The target is an MmcQ/YjbR family DNA-binding protein from Actinomycetes, with this sequence: MAGWDDVRRIALDLPGVVEEDNGRTLSWRVGSTAFAWQRVLRRAERELLGGTAPEGPALGLRTADPAVVDALVLAQPDVYFTVAGYGVHPMVLLRVEAAAVEELDEALTEAWLCRAPRRLREELLGG

The starting design was a 77-residue minibinder: MFEEIREFLKKNADNKEKVVKKIAERGDLTEEEKELLFYLLDIAGAFTGEEIVGILKKESERLYYILSAYVKEVLSQ

Structure prediction before any mutation:
Amino acid sequence: MAGWDDVRRIALDLPGVVEEDNGRTLSWRVGSTAFAWQRVLRRAERELLGGTAPEGPALGLRTADPAVVDALVLAQPDVYFTVAGYGVHPMVLLRVEAAAVEELDEALTEAWLCRAPRRLREELLGG
Amino acid sequence: MFEEIREFLKKNADNKEKVVKKIAERGDLTEEEKELLFYLLDIAGAFTGEEIVGILKKESERLYYILSAYVKEVLSQ
């Protein structure tokens, strides 16, 4: 199963990715916004998730739109989840310890594609 | 102002409790407003300033004005 070393390795292999460390959590940015980040869940969020809450941070991932979030959670509810709250946003949370490295690779690449400028997308795809 | 709000939230994301306390005291925030502010601090790096302000206005116009005023004061120093 995947770990945070796998997240870091996969993200940093993508074109134009900068890892940011704010002293508490890591995030991975392409351009001006993060496409992936460590999401430390607040107590209220953990209580709502109950026994399915990850022990450490979840992996936040940008998606193309909110419909993708629903599809991911439906297809792999052990891996992907959301927290209740603030409308519908194109982002999903991933339990790193529940993901195969292959799934993690796909998820990080798809998130990166949402934020990467055309030049970098061409570099990855045509490369 | 949109990006200024985003940059403020990003810069303070590692110090969430202190920042929320300061803003909550100044604006007399409700528990719901404090939770929204925590949420925005958690996600600021993943969204543009326009997206963040869109979320903020939709969920709490009151918190939008309080946060905007606070950020404006900080920038005017």

The site on the target spans strands carrying Ala34, Trp37 and Met91, a loop bearing Tyr86 and His89, and several arginines, including Arg39, Arg42, Arg62 and Arg115. The binder faced it mainly with its third and fourth helices. All structures and outcomes here were computed, not measured.

With Y39H introduced in the first step, the predicted verdict was no real change. The binder's Tyr39 had rested against target residues Tyr86 and His89, hydrogen-bonding to the latter. Histidine kept that bond and the Tyr86 contact, while the binder's Glu59 gained its own bond to His89. The starting design remained the running best.

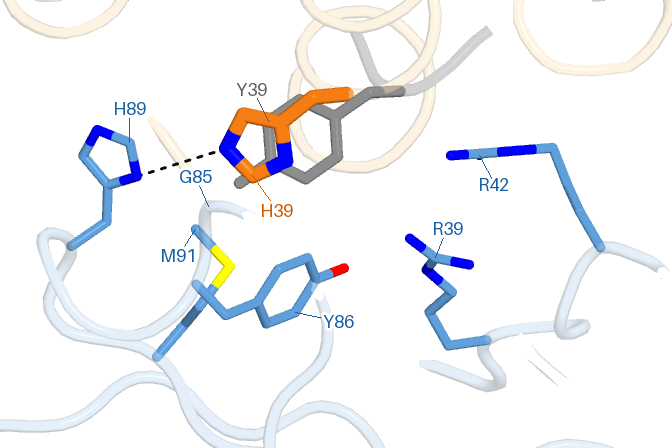
Y39H near target Tyr86 and His89, with the old side chain in gray, the new one in orange and target residues in blue. Here and below, any dashes link polar atoms that lie close in one sampled model; the description keeps to bonds found in a majority of the models.

Next came I43K, and the outcome was a steep decline in predicted binding. The binder's Ile43 had sat against the target's Met91, and the lysine variant could not be placed reliably. Burying a charge beside methionine was probably too costly.

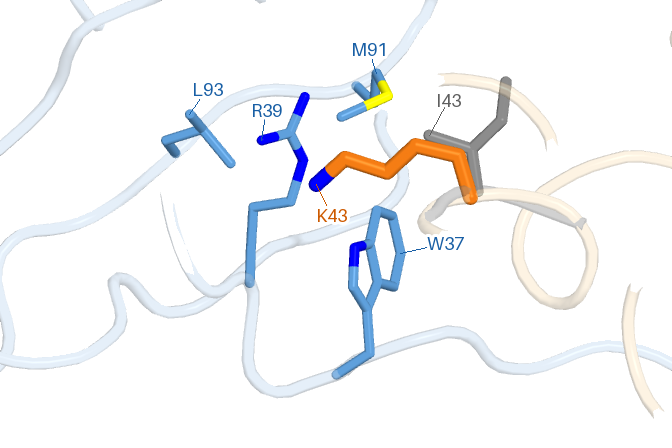
I43K laid onto the earlier pose, with target Trp37, Arg39 and Met91.

F38K had little effect on predicted binding and was not kept. Lysine lay along the target's Arg42 as phenylalanine had, despite the like charges, although the binder's Asp14 lost touch with target Arg24.

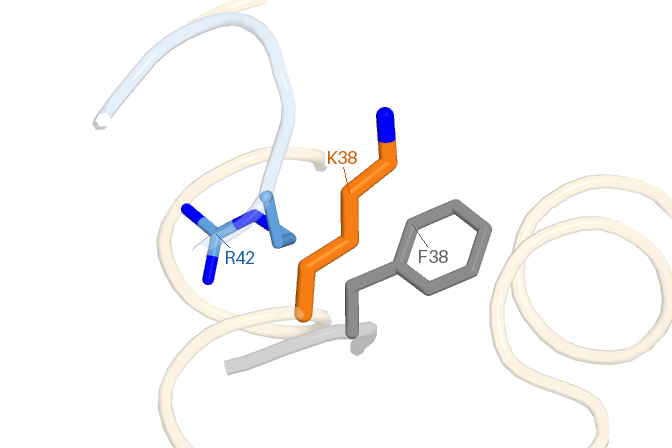
F38K beside target Arg42.

When D14L was introduced, the computed verdict was an improvement. In this binder loop, aspartate and leucine both touched the target's Asn22 and Arg24. The aspartate had formed no salt bridge, so leucine may simply have suited the carbon-rich parts of those side chains better. This became the running best.

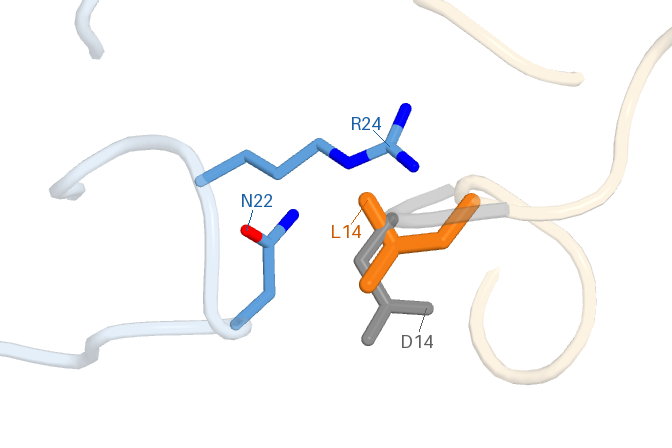
D14L with target Asn22 and Arg24.

Y39H was then made again, now alongside Leu14. Predicted binding fell sharply. In the running best, the tyrosine touched target Gly85, His89 and Met91 and hydrogen-bonded to His89, whereas histidine gave no dependable pose. The contacts do not settle why the two attempts differed, but a mutation tolerated in one design need not be tolerated in a close relative.

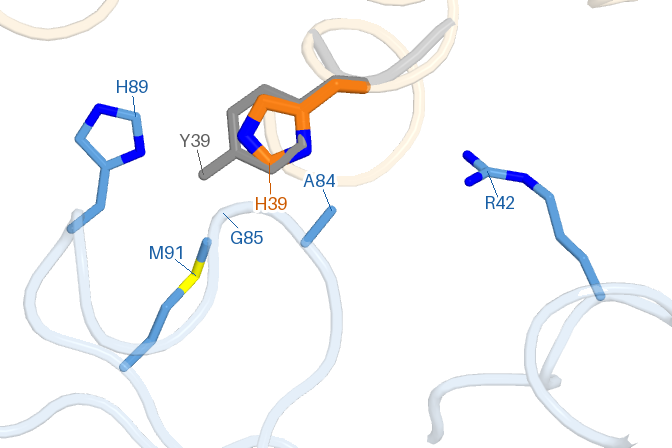
Y39H laid onto the earlier pose, with target Gly85, His89 and Met91.

D42E/G45P weakened predicted binding. In helix 3, Asp42 had formed salt bridges with target Arg39 and Arg42, and the longer glutamate kept only the one to Arg39. Proline retained the glycine's backbone hydrogen bond to target Ala34 but may have strained the helix. Either mutation could have been responsible.

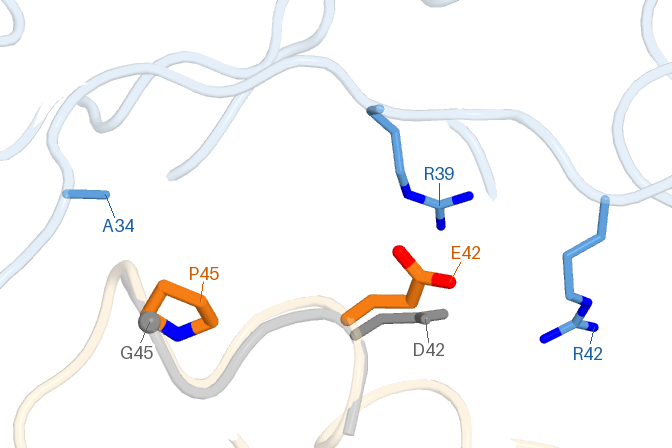
D42E/G45P with target Ala34, Arg39 and Arg42.

With L14D/F38E, the modelled verdict was impairment. The restored aspartate only grazed target Asn22, where leucine had nestled against both Asn22 and Arg24. Glutamate turned a faint contact with target Arg42 into a salt bridge, which apparently did not make up for losing the leucine.

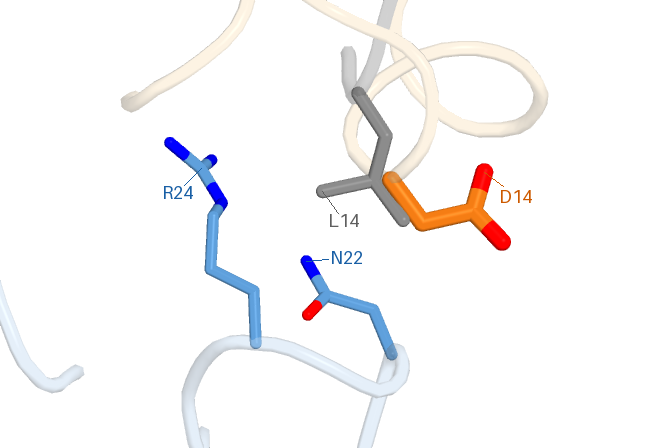
L14D with target Asn22 and Arg24.

The next step made F2A/G45V, and the predicted outcome was an improvement. Binder position 2 had no lasting target contact before or after. Valine at 45 kept the backbone bond to target Ala34 and added side-chain packing against Ala34 and Trp37. Covering that nonpolar patch is the likelier explanation, though neither mutation was tried alone. Both were carried forward.

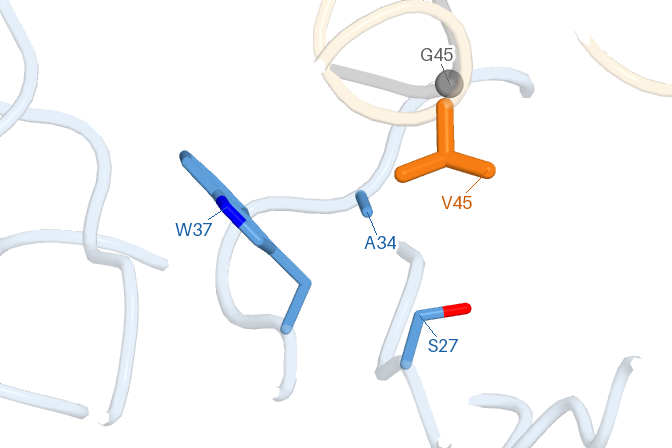
G45V with target Ser27, Ala34 and Trp37.

F38Y left predicted binding about the same, and the running best stood. Either ring leaned on the target's Arg42, and the added hydroxyl found no new partner.

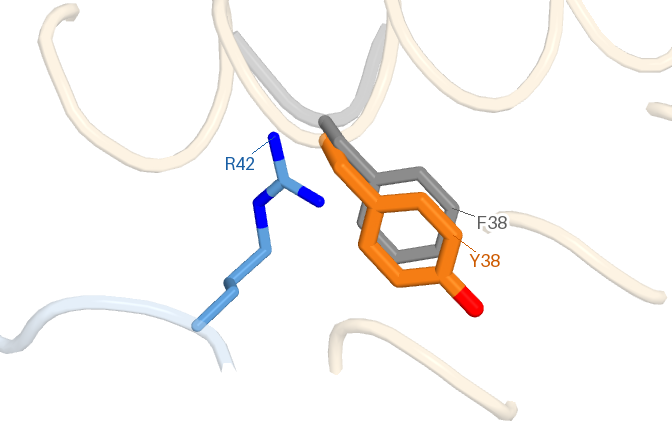
F38Y beside target Arg42.

When E51Q went in, the computed verdict was severe impairment. Glu51, in the binder's fourth helix, had formed a salt bridge with target Arg115, while glutamine merely brushed target Arg62. The two side chains are nearly the same size, which points to the charge as what mattered.

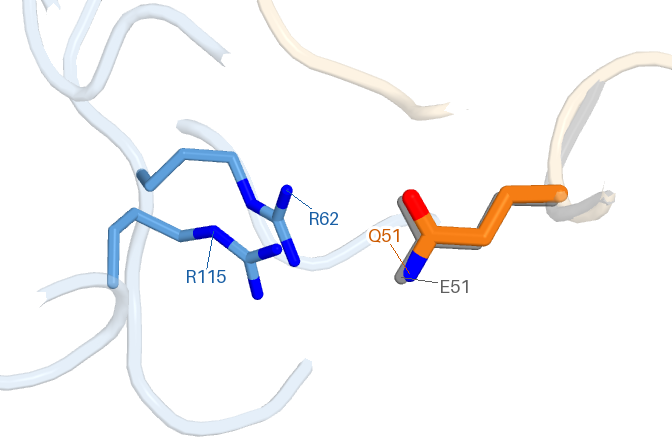
E51Q with target Arg62 and Arg115.

Another mutation was made there, E51W, and predicted binding dropped a long way. Tryptophan gave up the Arg115 bridge and found no stable contact in its place. The binder also shifted, and its Glu35 lost a salt bridge to target Arg42.

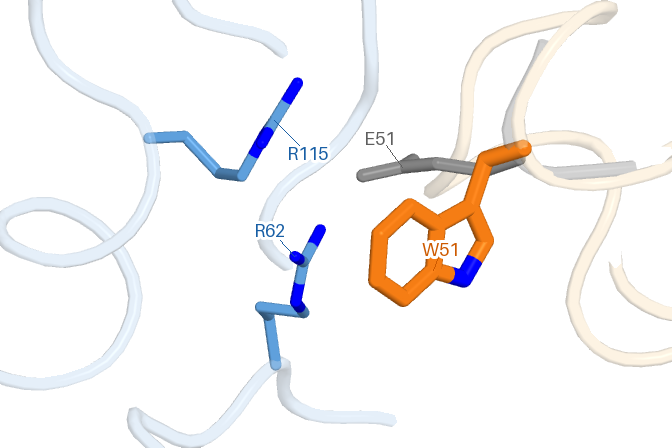
E51W with target Arg62 and Arg115.

A46T weakened modelled binding. The binder's Ala46 had tucked against target Trp37, with its backbone hydrogen-bonded to Arg115. Threonine kept both interactions and added bonds to target Ala34 and Arg62, so the contacts alone do not explain the decline. A branched, polar side chain may have fitted poorly in a tight space.

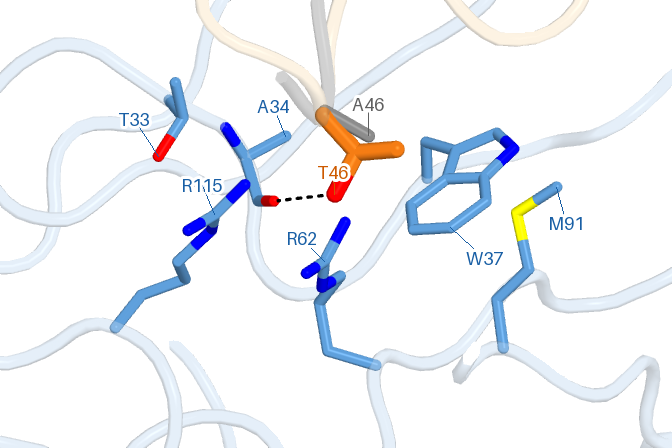
A46T with target Ala34, Trp37, Arg62 and Arg115.

With R6T/V45S, the verdict was much weaker predicted binding. Threonine lost the hydrogen bond that the binder's Arg6 had made from helix 1 to the backbone of target Ser32. Serine held the backbone bond to target Ala34 but lacked valine's packing against Ala34 and Trp37. The cost of each loss could not be separated.

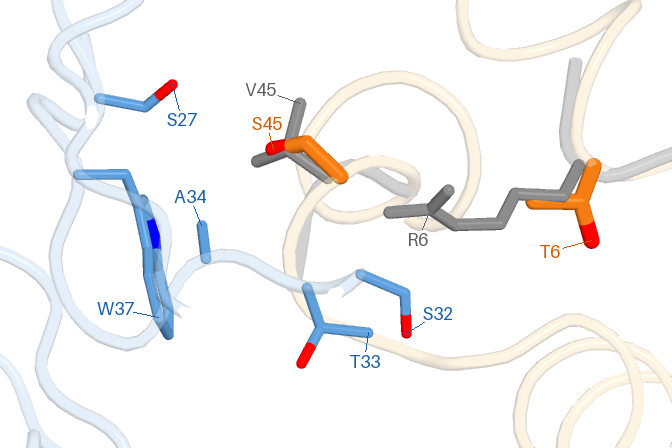
R6T/V45S with target Ser32, Ala34 and Trp37.

The binder next received D42E/A46W, and the computed outcome was a large decline. Its Asp42 had paired with target Arg39 and its Ala46 had met Trp37, but the variant yielded no trustworthy complex. Tryptophan was plausibly too bulky, although the glutamate may have contributed.

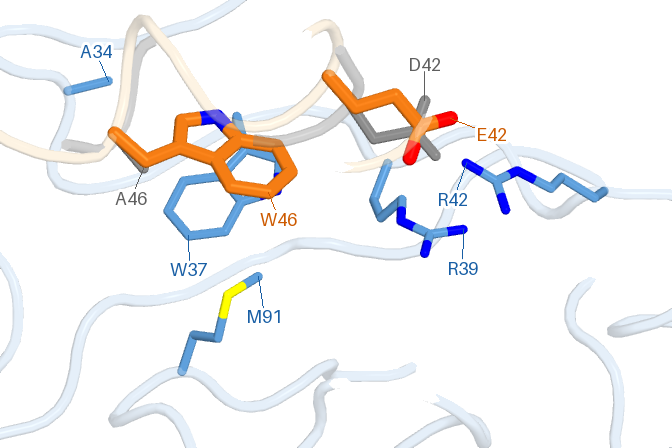
D42E/A46W with target Trp37, Arg39 and Arg42.

E51R greatly weakened predicted binding, and the binder could not be positioned with confidence. Swapping the partner of target Arg115 for another arginine presumably turned attraction into repulsion. Like glutamine and tryptophan, it also removed the negative charge.

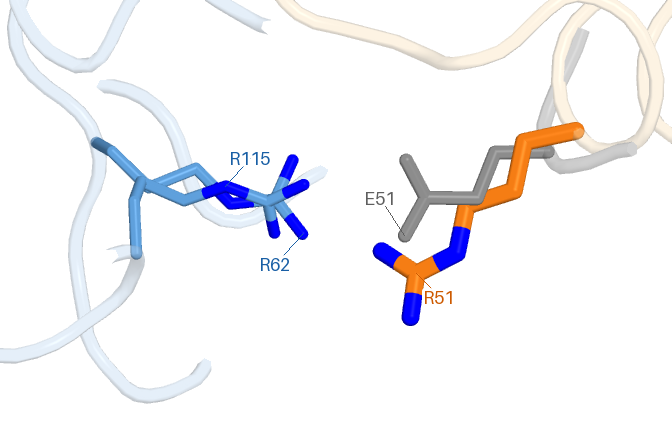
E51R with target Arg62 and Arg115.

When A46L was introduced, the predicted verdict was heavy impairment. Where alanine's side chain had touched only target Trp37, leucine also reached Ala34, Phe35 and Met91. Those extra contacts may have reflected crowding more than a good fit.

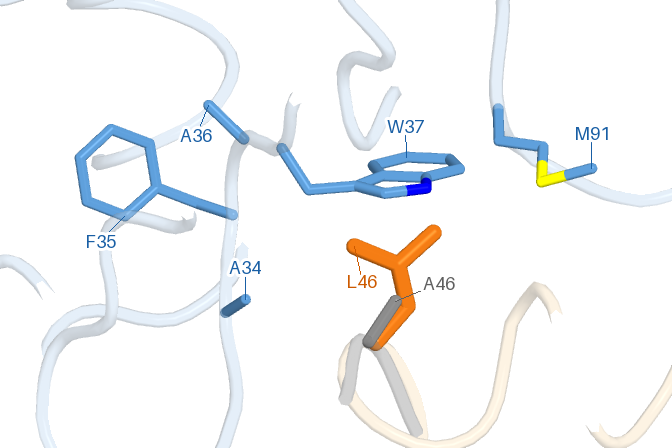
A46L with target Ala34, Phe35, Trp37 and Met91.

Then came E35Q/A46M, with a sharp decline in modelled binding. Glutamine traded the salt bridge to target Arg42 for glancing contacts with Arg42 and Tyr86. Methionine extended beyond target Trp37 to Arg62 and Met91. Either could have hurt, though the result fitted the pattern of larger residues faring worse than alanine at 46.

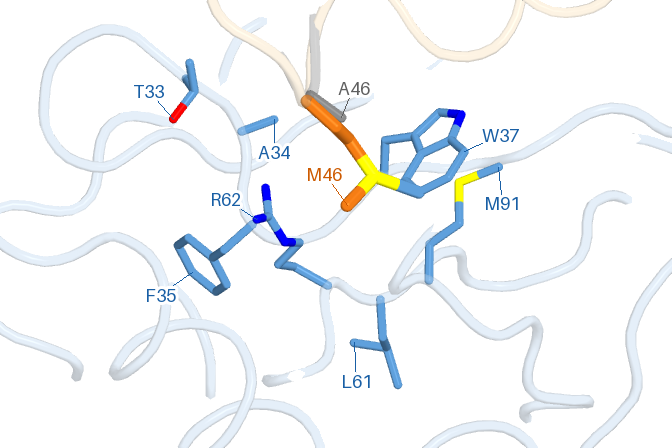
A46M with target Trp37, Arg62 and Met91.

L41F improved predicted binding and was kept. Neither side chain at this helix 3 position made persistent contact with the target. Nearby, however, the binder's Asp42 gained a backbone hydrogen bond to target Trp37 and a salt bridge to Arg42, and its Ala46 settled against target Ala34. The phenylalanine may have acted indirectly, by adjusting how the helix sat.

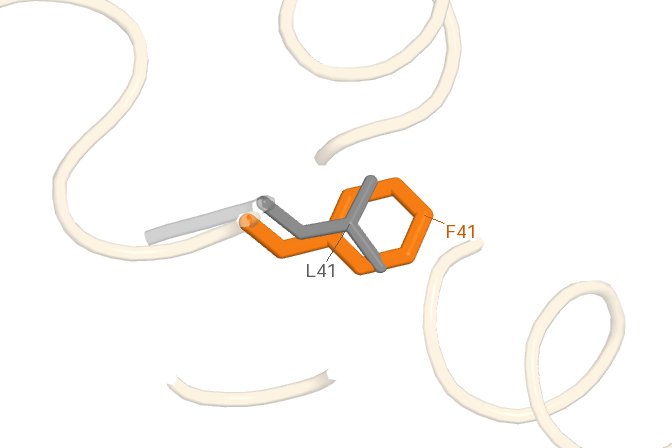
L41F, with no target residue close enough to be drawn.

The best design overall combined F2A/D14L/L41F/G45V. It ranked far above the start, with a confidently predicted interface, and had this sequence: MAEEIREFLKKNALNKEKVVKKIAERGDLTEEEKELLFYLFDIAVAFTGEEIVGILKKESERLYYILSAYVKEVLSQ

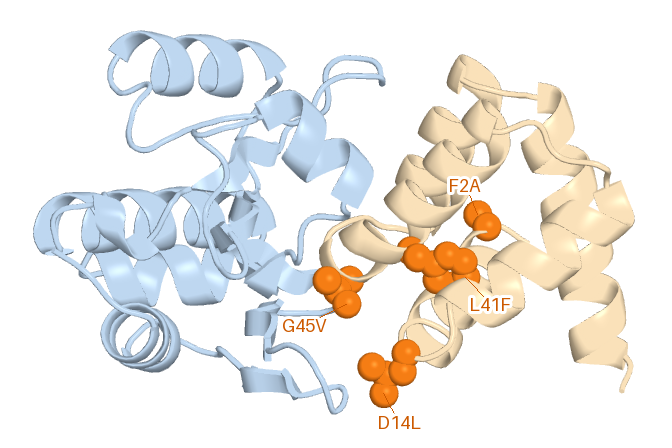
The final complex, with the target in pale blue, the binder in pale orange and side chains that differ from the start as orange spheres.

Against this target, the predictions favored a snug nonpolar centre flanked by acidic residues. At the centre, the binder's Val45 and Ala46 covered target Ala34 and Trp37, with a backbone hydrogen bond from position 45 to Ala34. Valine looked best at 45, though it was compared only through paired mutations, and every variant with something larger than alanine at 46 did worse. Around them, the binder's Glu35 paired with target Arg42, its Asp42 with Arg39 and Arg42, and its Glu51 with Arg62 and Arg115. The case for a negative charge was clearest at 51.

Farther out, the predictions favored leucine at 14 against target Asn22 and Arg24, tyrosine at 39 against target Tyr86 and His89, and phenylalanine in a supporting role at 41. The best design also kept Arg6 bonded to target Ser32, while position 38 tolerated lysine or tyrosine. The changes to avoid, by these predictions, were lysine in place of the nonpolar Ile43, extra bulk at 46 and loss of the acid at 51.